This talk follows one computed minibinder against a DNA-binding protein from Pseudomonadota.

Target sequence: MTDVNDTGFAQRLRDLRRQKGLSQSELGKLAELHYTHIGRFERGTSRPGGDTLKRLADALDVTGDYLLEGATNEAAKARFEDRELLRQFQEVEQLPDEDKEVIKKLLDAFLTKKQLQALAK

Starting binder sequence: SEEKKVLKYLEKLSDKYDRAIIAPDPKDWKNPEIAIKIYEEQIKELKKLLKKLNKKGGFPEAIEHAEDNLEYAKELRKEALEFKKKNQ

The predicted pose of the binder on its target:
């Protein structure tokens, strides 16, 4: 019964760690764990206890609930600091698909331009 | 003391191969052939080390950690192979 999400937890842990650019050794240092424990968690052959889960979640800047079960839209909304930008994205989601595609392309072009400007001295 | 040196070597080895996967250009982190080669190299080194440690004896913690590292590398190699098959 409690094993239903072990593969999901293992995958989320590894994905979050890699997204943060952390090696298992670096995450281990942040979470006060030996790197071999992180490897076992990422293989799904071991499960963290409550204290260990909290240390991992804190090190990855997520909630323990997210790490165990995955994010809901409500959890993602709570972590979004620019409330006006969040509101705008919520309004965009209600648009017809063809209008959303236009907005996605504009956003991508703008962000790509900003990346290129940051690389140019 | 000798076992602690092997344990430190194992952690450095794990970090080396883990960083080889994490740090690449975004286009390279999805390249399964590079990942497969990296994990095959890691597996080869770990099997060689395990053979030496088992023959010498007296390294129970180092053997355990090396086996953990080996199983992790095998799982990721399998994942990269499956990803390659899916995307042919």

Every structure here was computed, and every verdict on binding is a prediction drawn from a modelled interface, not a measurement.

The first variant carried D68W, N69Q and E79Y, all on the binder's helix 4. In the starting design, our first parent, Asp68 formed salt bridges with target Arg40 and Arg43, Asn69 hydrogen-bonded to and packed against target Tyr35, and Glu79 paired with target Arg14. The variant was predicted to bind far more weakly, and the model could not place it reliably, so there were no new contacts to read. A likely reason is that two acids facing arginines were lost at once. The parent stayed.

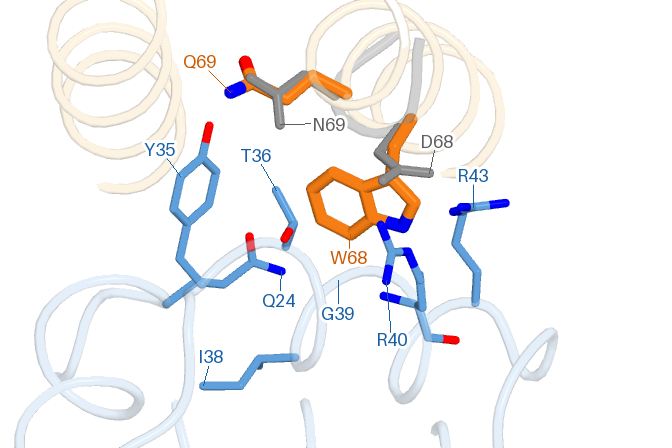
Close-up of D68W and N69Q near target Tyr35, Arg40 and Arg43, with the old side chains in gray, the new ones in orange and the target's residues in blue. In every panel, a dashed line is a polar contact in that particular model; only those that persist from model to model count as bonds in the text.

The second variant combined S14N and A20K on helix 1 with A80Y on helix 4. Ser14 had packed against target Tyr35, while Ala20 and Ala80 had no steady contact with the target. This variant outperformed the parent in silico. Asn14 kept the packing on Tyr35 and added a hydrogen bond to target Gln24, Tyr80 hydrogen-bonded to target Arg18, and the binder's Ile22 now also packed on target Leu22. Lys20 still touched nothing steadily. The added polar contacts probably helped, though the three edits were never separated. All three were carried forward into the new parent.

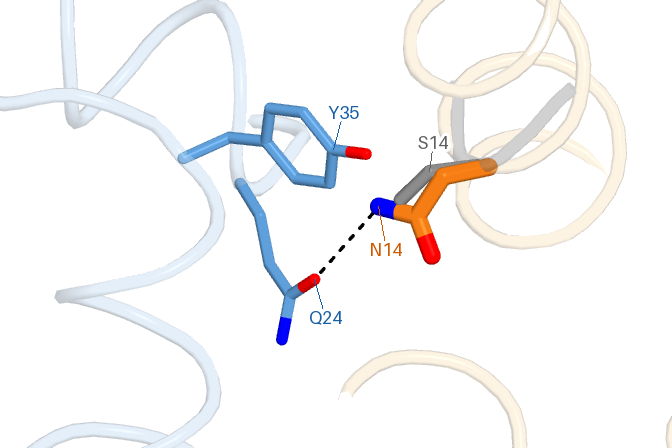
Close-up of S14N beside target Gln24 and Tyr35.

Next came D18K, I22R and N69Y. Asp18, on helix 1, made a salt bridge with target Arg17, packed on target Ser23 and hydrogen-bonded to the backbone of target Gln24. Ile22, one turn further along, packed on target Gly21 and Leu22, and Asn69 held Tyr35. The edits were computed to be strongly unfavorable together, with no dependable pose. Lysine in place of Asp18 would put positive charge near Arg17, which is a plausible contributor. The parent was unchanged.

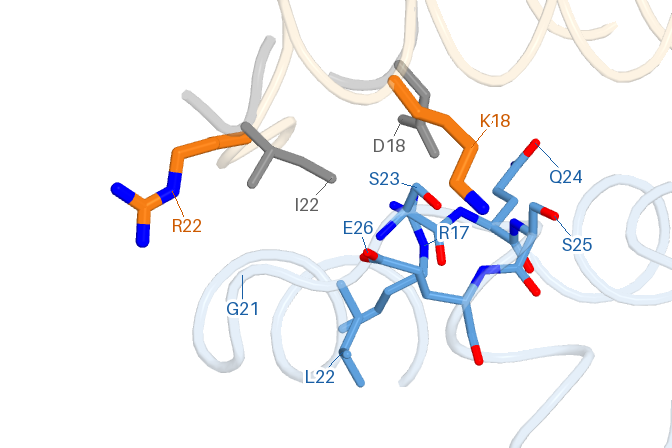
Close-up of D18K and I22R, with target Arg17, Gly21, Leu22 and Ser23 among the residues drawn.

Another variant changed the same stretch of helix 1 with D18L and I22M, and added E71D on helix 4. Asp18 and Ile22 had the contacts just described, and Glu71 packed against target Arg43. The modelled interface deteriorated badly, again without a pose that could be trusted. Leucine carries no charge, so it could not replace the salt bridge to Arg17. That fits the result, but does not single out D18L as the cause. We kept the parent.

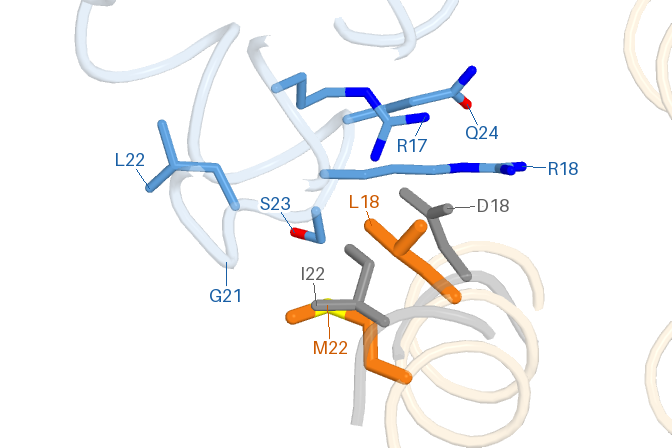
Close-up of D18L and I22M near target Arg17, Gly21, Leu22 and Ser23.

Helix 4 alone was altered by N69K, Y72G and E79N. Tyr72 was a busy residue: it hydrogen-bonded to target Arg17, Gln24 and Glu42, and packed on Gln24, Gly39, Glu42 and Arg43. Asn69 contacted Tyr35, and Glu79 paired with Arg14. Predicted binding was severely impaired, and the model settled on no convincing arrangement. Glycine has no side chain to supply what Tyr72 did, so its loss may have mattered, alongside the other two. The parent remained as it was.

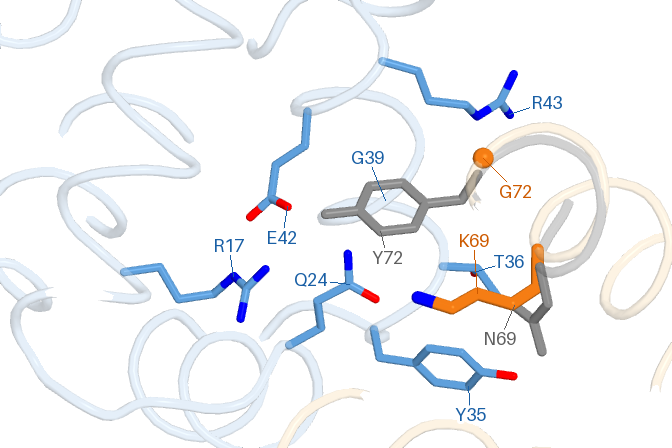
Close-up of N69K and Y72G, with target Tyr35, Gln24, Glu42 and Arg43 among the residues drawn.

In the following variant, E64D, D68A and N69S sat close together on helix 4. Glu64 made only slight contact with target Arg40 in the parent, Asp68 bridged Arg40 and Arg43, and Asn69 held Tyr35. The variant underperformed by a wide margin in silico, and its binding pose was too uncertain to interpret. Alanine cannot form a salt bridge, so the missing charge of Asp68 is a reasonable suspect, but N69S came with it. None of these edits was kept.

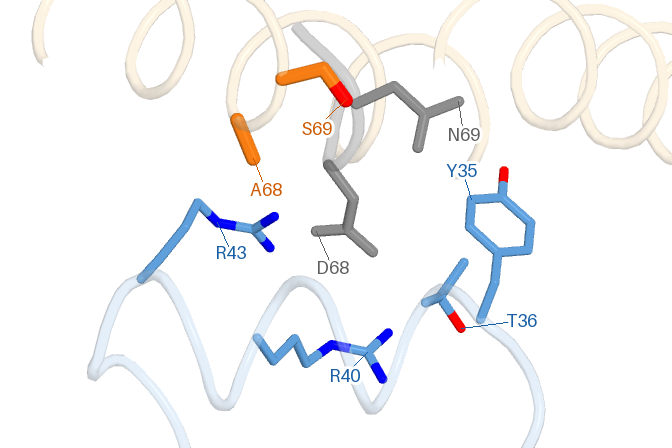
Close-up of D68A and N69S, drawn with target Tyr35, Thr36, Arg40 and Arg43.

L10S and E11N on helix 1 were then joined by D68S on helix 4. Leu10 only grazed target Tyr35. Glu11 hydrogen-bonded to target Ser25 and packed on Tyr35, and Asp68 formed its two arginine salt bridges. This set was predicted to bind much more weakly, and no reliable interface emerged. Serine is polar but uncharged, so it could not restore the pairing made by Asp68; how much L10S and E11N added is unknown. The parent stood.

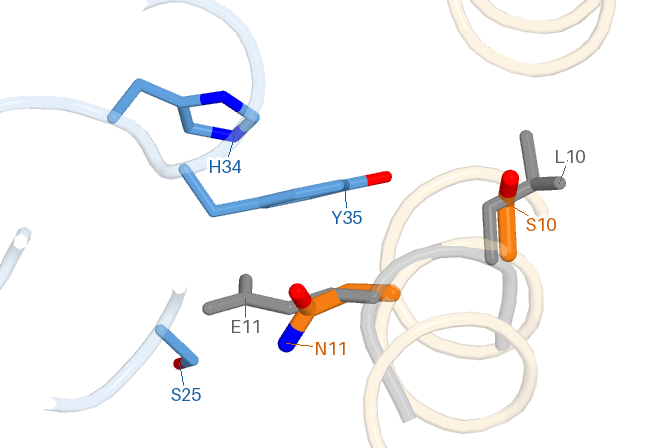
Close-up of L10S and E11N near target Ser25, His34 and Tyr35.

E64D returned, now with E75A and Y80W, all on helix 4. Glu64 barely met Arg40, Glu75 packed on Arg43, and Tyr80 hydrogen-bonded to Arg18. In silico, the variant was level with the parent. Asp64 still made only a slight contact with Arg40, and Ala75 still packed on Arg43. Trp80 had no steady contact, and the binder's Ile22 no longer packed on target Leu22. Apparently the hydrogen bond from Tyr80 was not essential here, although a small cost could have been offset by the other edits. With no gain, the parent was retained.

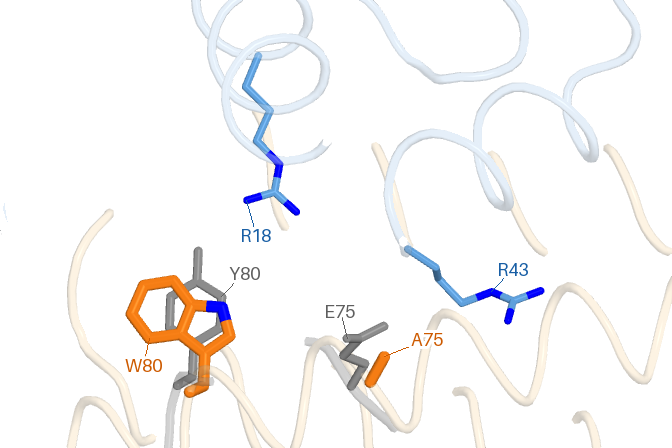
Close-up of E75A and Y80W beside target Arg43 and Arg18.

The variant after that held N14L and R19K on helix 1, plus E71Q on helix 4. Asn14 hydrogen-bonded to Gln24 and packed on Tyr35, Arg19 made a salt bridge with target Glu26, and Glu71 packed on Arg43. Together the edits were computed to be highly unfavorable, with no settled pose. Leucine cannot hydrogen-bond through its side chain, so the link to Gln24 would be lost. Lysine keeps the positive charge of Arg19, which makes that edit harder to blame on charge. Nothing was carried forward.

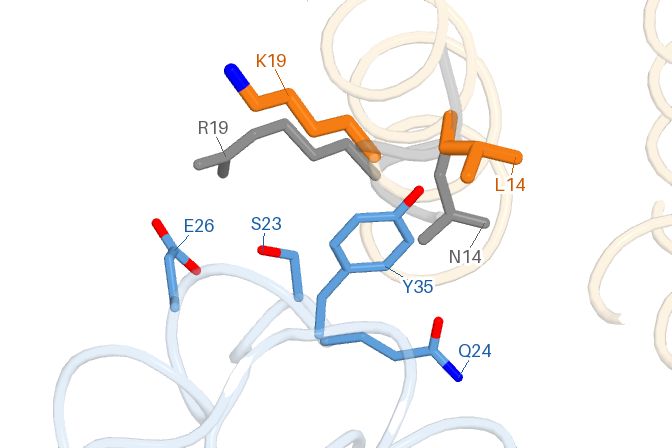
Close-up of N14L and R19K, with target Gln24, Glu26 and Tyr35 among the residues drawn.

R19M on helix 1 came next, together with N69M and E79R on helix 4. The parent's Arg19 paired with Glu26, Asn69 held Tyr35, and Glu79 paired with Arg14. The modelled interface deteriorated greatly, and the placement could not be relied on. One probable factor is charge: R19M removed a partner for Glu26, and E79R would set an arginine near Arg14. The parent did not change.

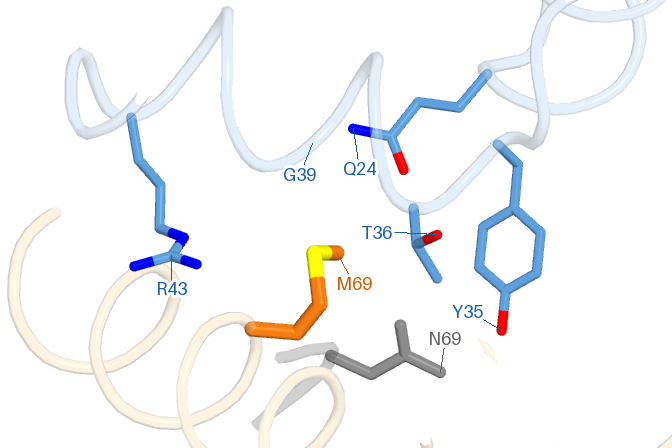
Close-up of N69M, with target Gln24, Tyr35, Thr36 and Arg43 among the residues drawn.

Then we had D18Y on helix 1 with Y72K and E75Q on helix 4. Asp18 held Arg17, Ser23 and the backbone of Gln24. Tyr72 bonded to Arg17, Gln24 and Glu42 and packed on its neighbors, and Glu75 packed on Arg43. Predicted binding was much weaker than the parent's, with no clear pose. Trading an acid for a neutral residue and a tyrosine for a lysine would leave more uncompensated positive charge near the target's arginines, which may explain it. The parent was kept.

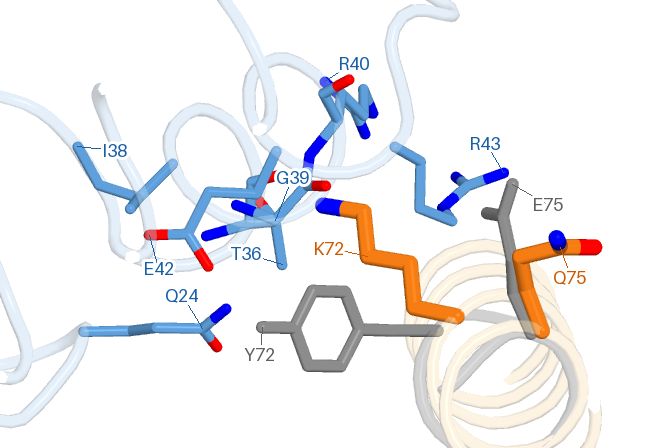
Close-up of Y72K and E75Q, with target Gln24, Gly39, Glu42 and Arg43 among the residues drawn.

W29G on helix 2 was combined with E71A and L76M on helix 4. Trp29 had no steady target contact, Glu71 packed on Arg43, and Leu76 packed on Arg14. The combination was predicted to bind more tightly than the parent. Yet the listed contacts hardly moved: Gly29 still touched nothing steadily, Ala71 still packed on Arg43, and Met76 still packed on Arg14. These contacts do not explain the gain, and no single edit can claim it. W29G, E71A and L76M all joined the parent.

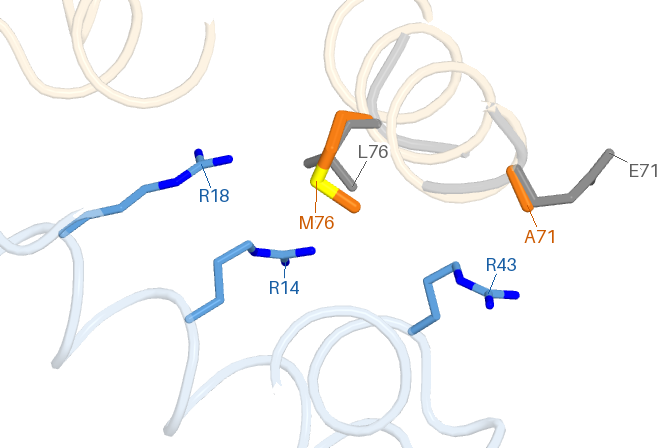
Close-up of E71A and L76M beside target Arg43, Arg14 and Arg18.

From this updated parent came E11N, I22V and E64A. Glu11 hydrogen-bonded to Ser25 and packed on Ser25 and Tyr35, Ile22 packed on target Arg18, Gly21 and Leu22, and Glu64 grazed Arg40. The variant underperformed in silico, by a plain rather than a drastic margin. Asn11 packed only on Tyr35, Val22 lost its contact with Leu22, and Ala64 had no steady contact. The smaller side chain of valine plausibly explains its reduced packing, but the drop belongs to the set. The parent was left alone.

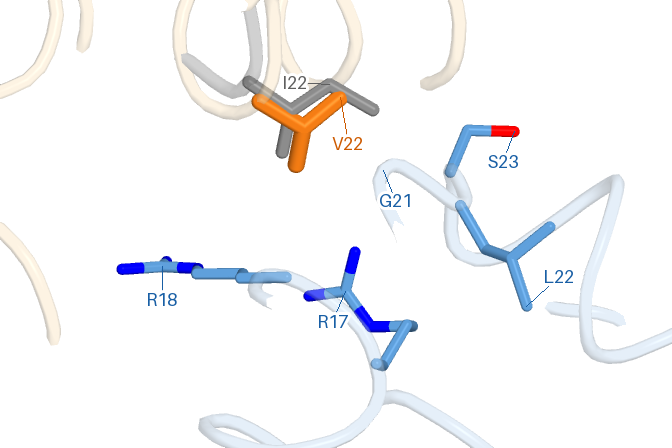
Close-up of I22V near target Arg17, Arg18, Gly21, Leu22 and Ser23.

Another trio was E11I on helix 1 with N69D and Y72R on helix 4. Glu11 touched Ser25 and Tyr35, and Asn69 held Tyr35. Tyr72 hydrogen-bonded to Arg17, Gln24 and Glu42, while packing on Gly39, Glu42 and Arg43. The result was computed to be far less favorable, and no trustworthy complex was found. Arginine at 72 would bring positive charge toward Arg17 and Arg43, a likely liability. All three edits were dropped.

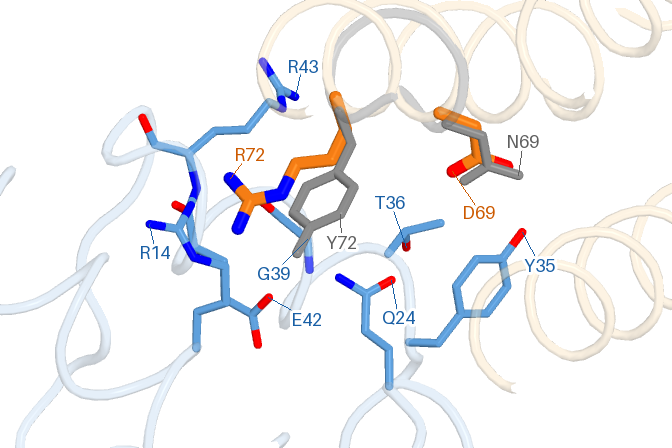
Close-up of N69D and Y72R, with target Tyr35, Glu42 and Arg43 among the residues drawn.

D15A and I21L on helix 1 were tested with N69G on helix 4. Asp15 hydrogen-bonded to target Ser23, Ile21 packed on Arg18, and Asn69 contacted Tyr35. Binding was predicted to be greatly impaired, although here the pose could be read. Ala15 and Gly69 had no steady contacts, Leu21 only brushed Arg18, and the binder's Glu11 lost its packing on Ser25. Alanine and glycine lack polar side chains, which accounts for the missing hydrogen bonds. The parent carried on.

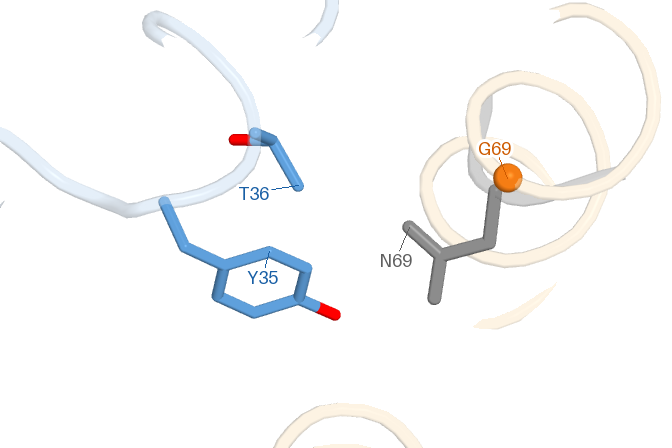
Close-up of N69G beside target Tyr35 and Thr36.

Helix 1 took all the edits in L10A, N14G and D18Y. Leu10 lightly touched Tyr35, Asn14 bonded to Gln24 and packed on Tyr35, and Asp18 held Arg17, Ser23 and the backbone of Gln24. In silico the variant fell far behind the parent, with no firm pose. Glycine cannot supply Asn14's side-chain contacts, and tyrosine lacks the charge of Asp18; either or both could have contributed. The parent was unaltered.

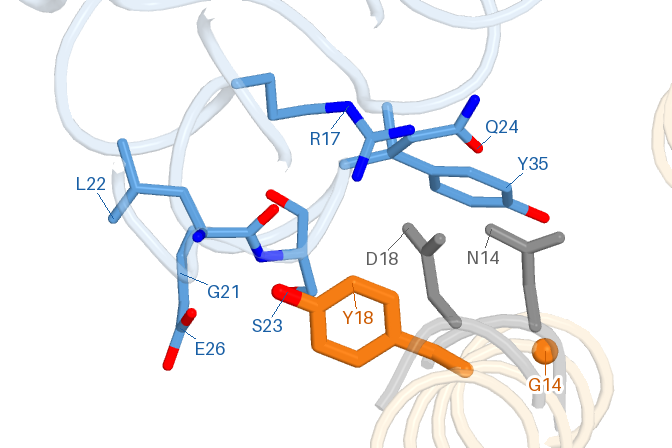
Close-up of N14G and D18Y, with target Arg17, Ser23, Gln24 and Tyr35 among the residues drawn.

M76Q, Y80R and K86E lay toward the end of helix 4. Met76 packed on Arg14, Tyr80 hydrogen-bonded to Arg18, and Lys86 had no steady contact. Predicted binding was essentially unchanged. Gln76 still packed on Arg14 and gained a hydrogen bond to Arg18, as did the binder's Tyr72. Arg80 brought like charge close to Arg18, while Glu86 touched nothing steadily. The new hydrogen bonds may have balanced that repulsion. The parent was still the one to beat.

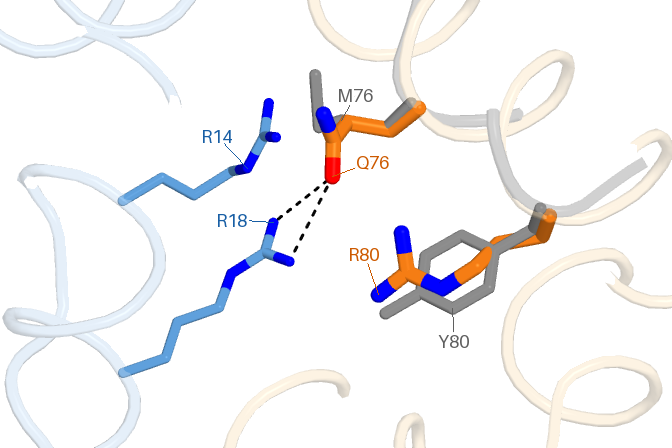
Close-up of M76Q and Y80R beside target Arg14 and Arg18.

The next variant had D15E on helix 1 and D68N and N69L on helix 4. Asp15 bonded to Ser23, Asp68 bridged Arg40 and Arg43, and Asn69 bonded to and packed on Tyr35. The variant was predicted to bind more weakly, though not drastically so. Glu15 kept its bond to Ser23 but sat near the like-charged Glu26. Asn68 barely reached the two arginines, and Leu69 packed on Tyr35 without the hydrogen bond. Elsewhere, Tyr72 gained a hydrogen bond to Arg18 and Glu75 a salt bridge with Arg43, while Glu11 stopped packing on Ser25. Losing Asp68's charge probably outweighed those gains. The parent held.

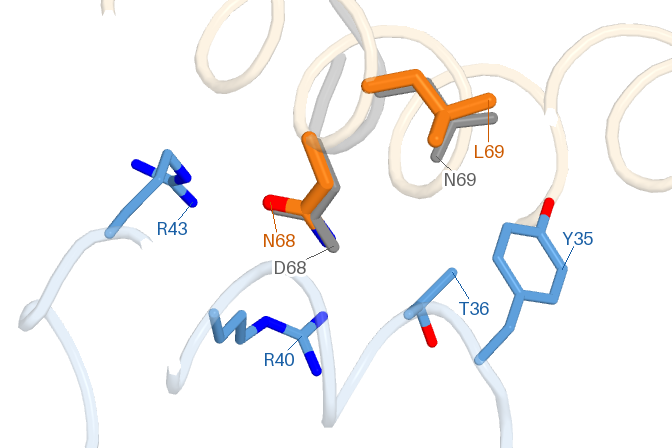
Close-up of D68N and N69L, drawn with target Tyr35, Thr36, Arg40 and Arg43.

The last variant joined E11T and R19E on helix 1 with E64D on helix 4. Glu11 bonded to Ser25 and packed on Ser25 and Tyr35, Arg19 paired with Glu26, and Glu64 grazed Arg40. The modelled interface was plainly worse than the parent's. Thr11 packed only on Tyr35, Glu19 had no steady contact, and Asp64 still just grazed Arg40, although the binder's Asp15 gained a hydrogen bond to Ser25. Reversing the charge at 19 removed the attraction to Glu26, a likely part of the loss.

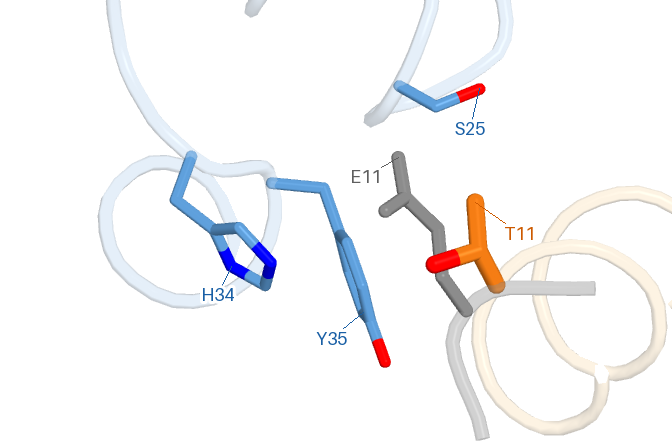
Close-up of E11T near target Ser25, His34 and Tyr35.

So the overall best was the parent carrying S14N, A20K, A80Y, W29G, E71A and L76M. It was predicted to bind far more tightly than the starting design.

Final binder sequence: SEEKKVLKYLEKLNDKYDRKIIAPDPKDGKNPEIAIKIYEEQIKELKKLLKKLNKKGGFPEAIEHAEDNLAYAKEMRKEYLEFKKKNQ

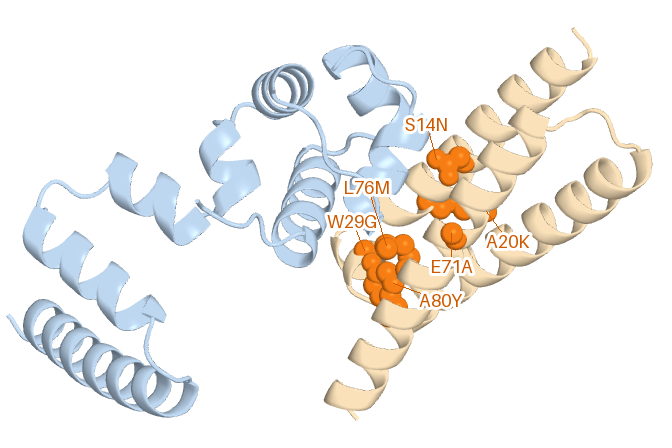
The whole final complex, with the target in pale blue, the binder in pale orange and the side chains that differ from the start shown as orange spheres.

What did this target want from a binder? The predictions favor acids facing its arginines: Asp18 toward Arg17, Asp68 toward Arg40 and Arg43, and Glu79 toward Arg14. Every replacement tried at these three positions came in a losing set, though always with company. Not every acid near an arginine was needed, since E71A was part of a gain and E75A part of a tie.

Tyr72 was best left as an aromatic residue that can also hydrogen-bond; glycine, lysine and arginine all appeared in heavy losses. At 69, asparagine was favored for its combined bonding and packing on Tyr35, and none of its eight replacements appeared in a winning set. At 14, asparagine was in a winning set, while leucine and glycine were in losing ones.

Along the rest of helix 1, the predictions favor keeping Glu11 and Asp15 for the target's serines, a compact greasy residue such as isoleucine at 22, and arginine at 19 to meet Glu26. Position 76 tolerated methionine and glutamine, and position 80 tolerated tryptophan and even arginine without a net change, so these look more forgiving. The main things to avoid are added positive charge beside the target's arginines, negative charge near Glu26, and small or purely greasy replacements where a side chain both bonds and packs. Because edits came in groups, these remain leanings to test one change at a time.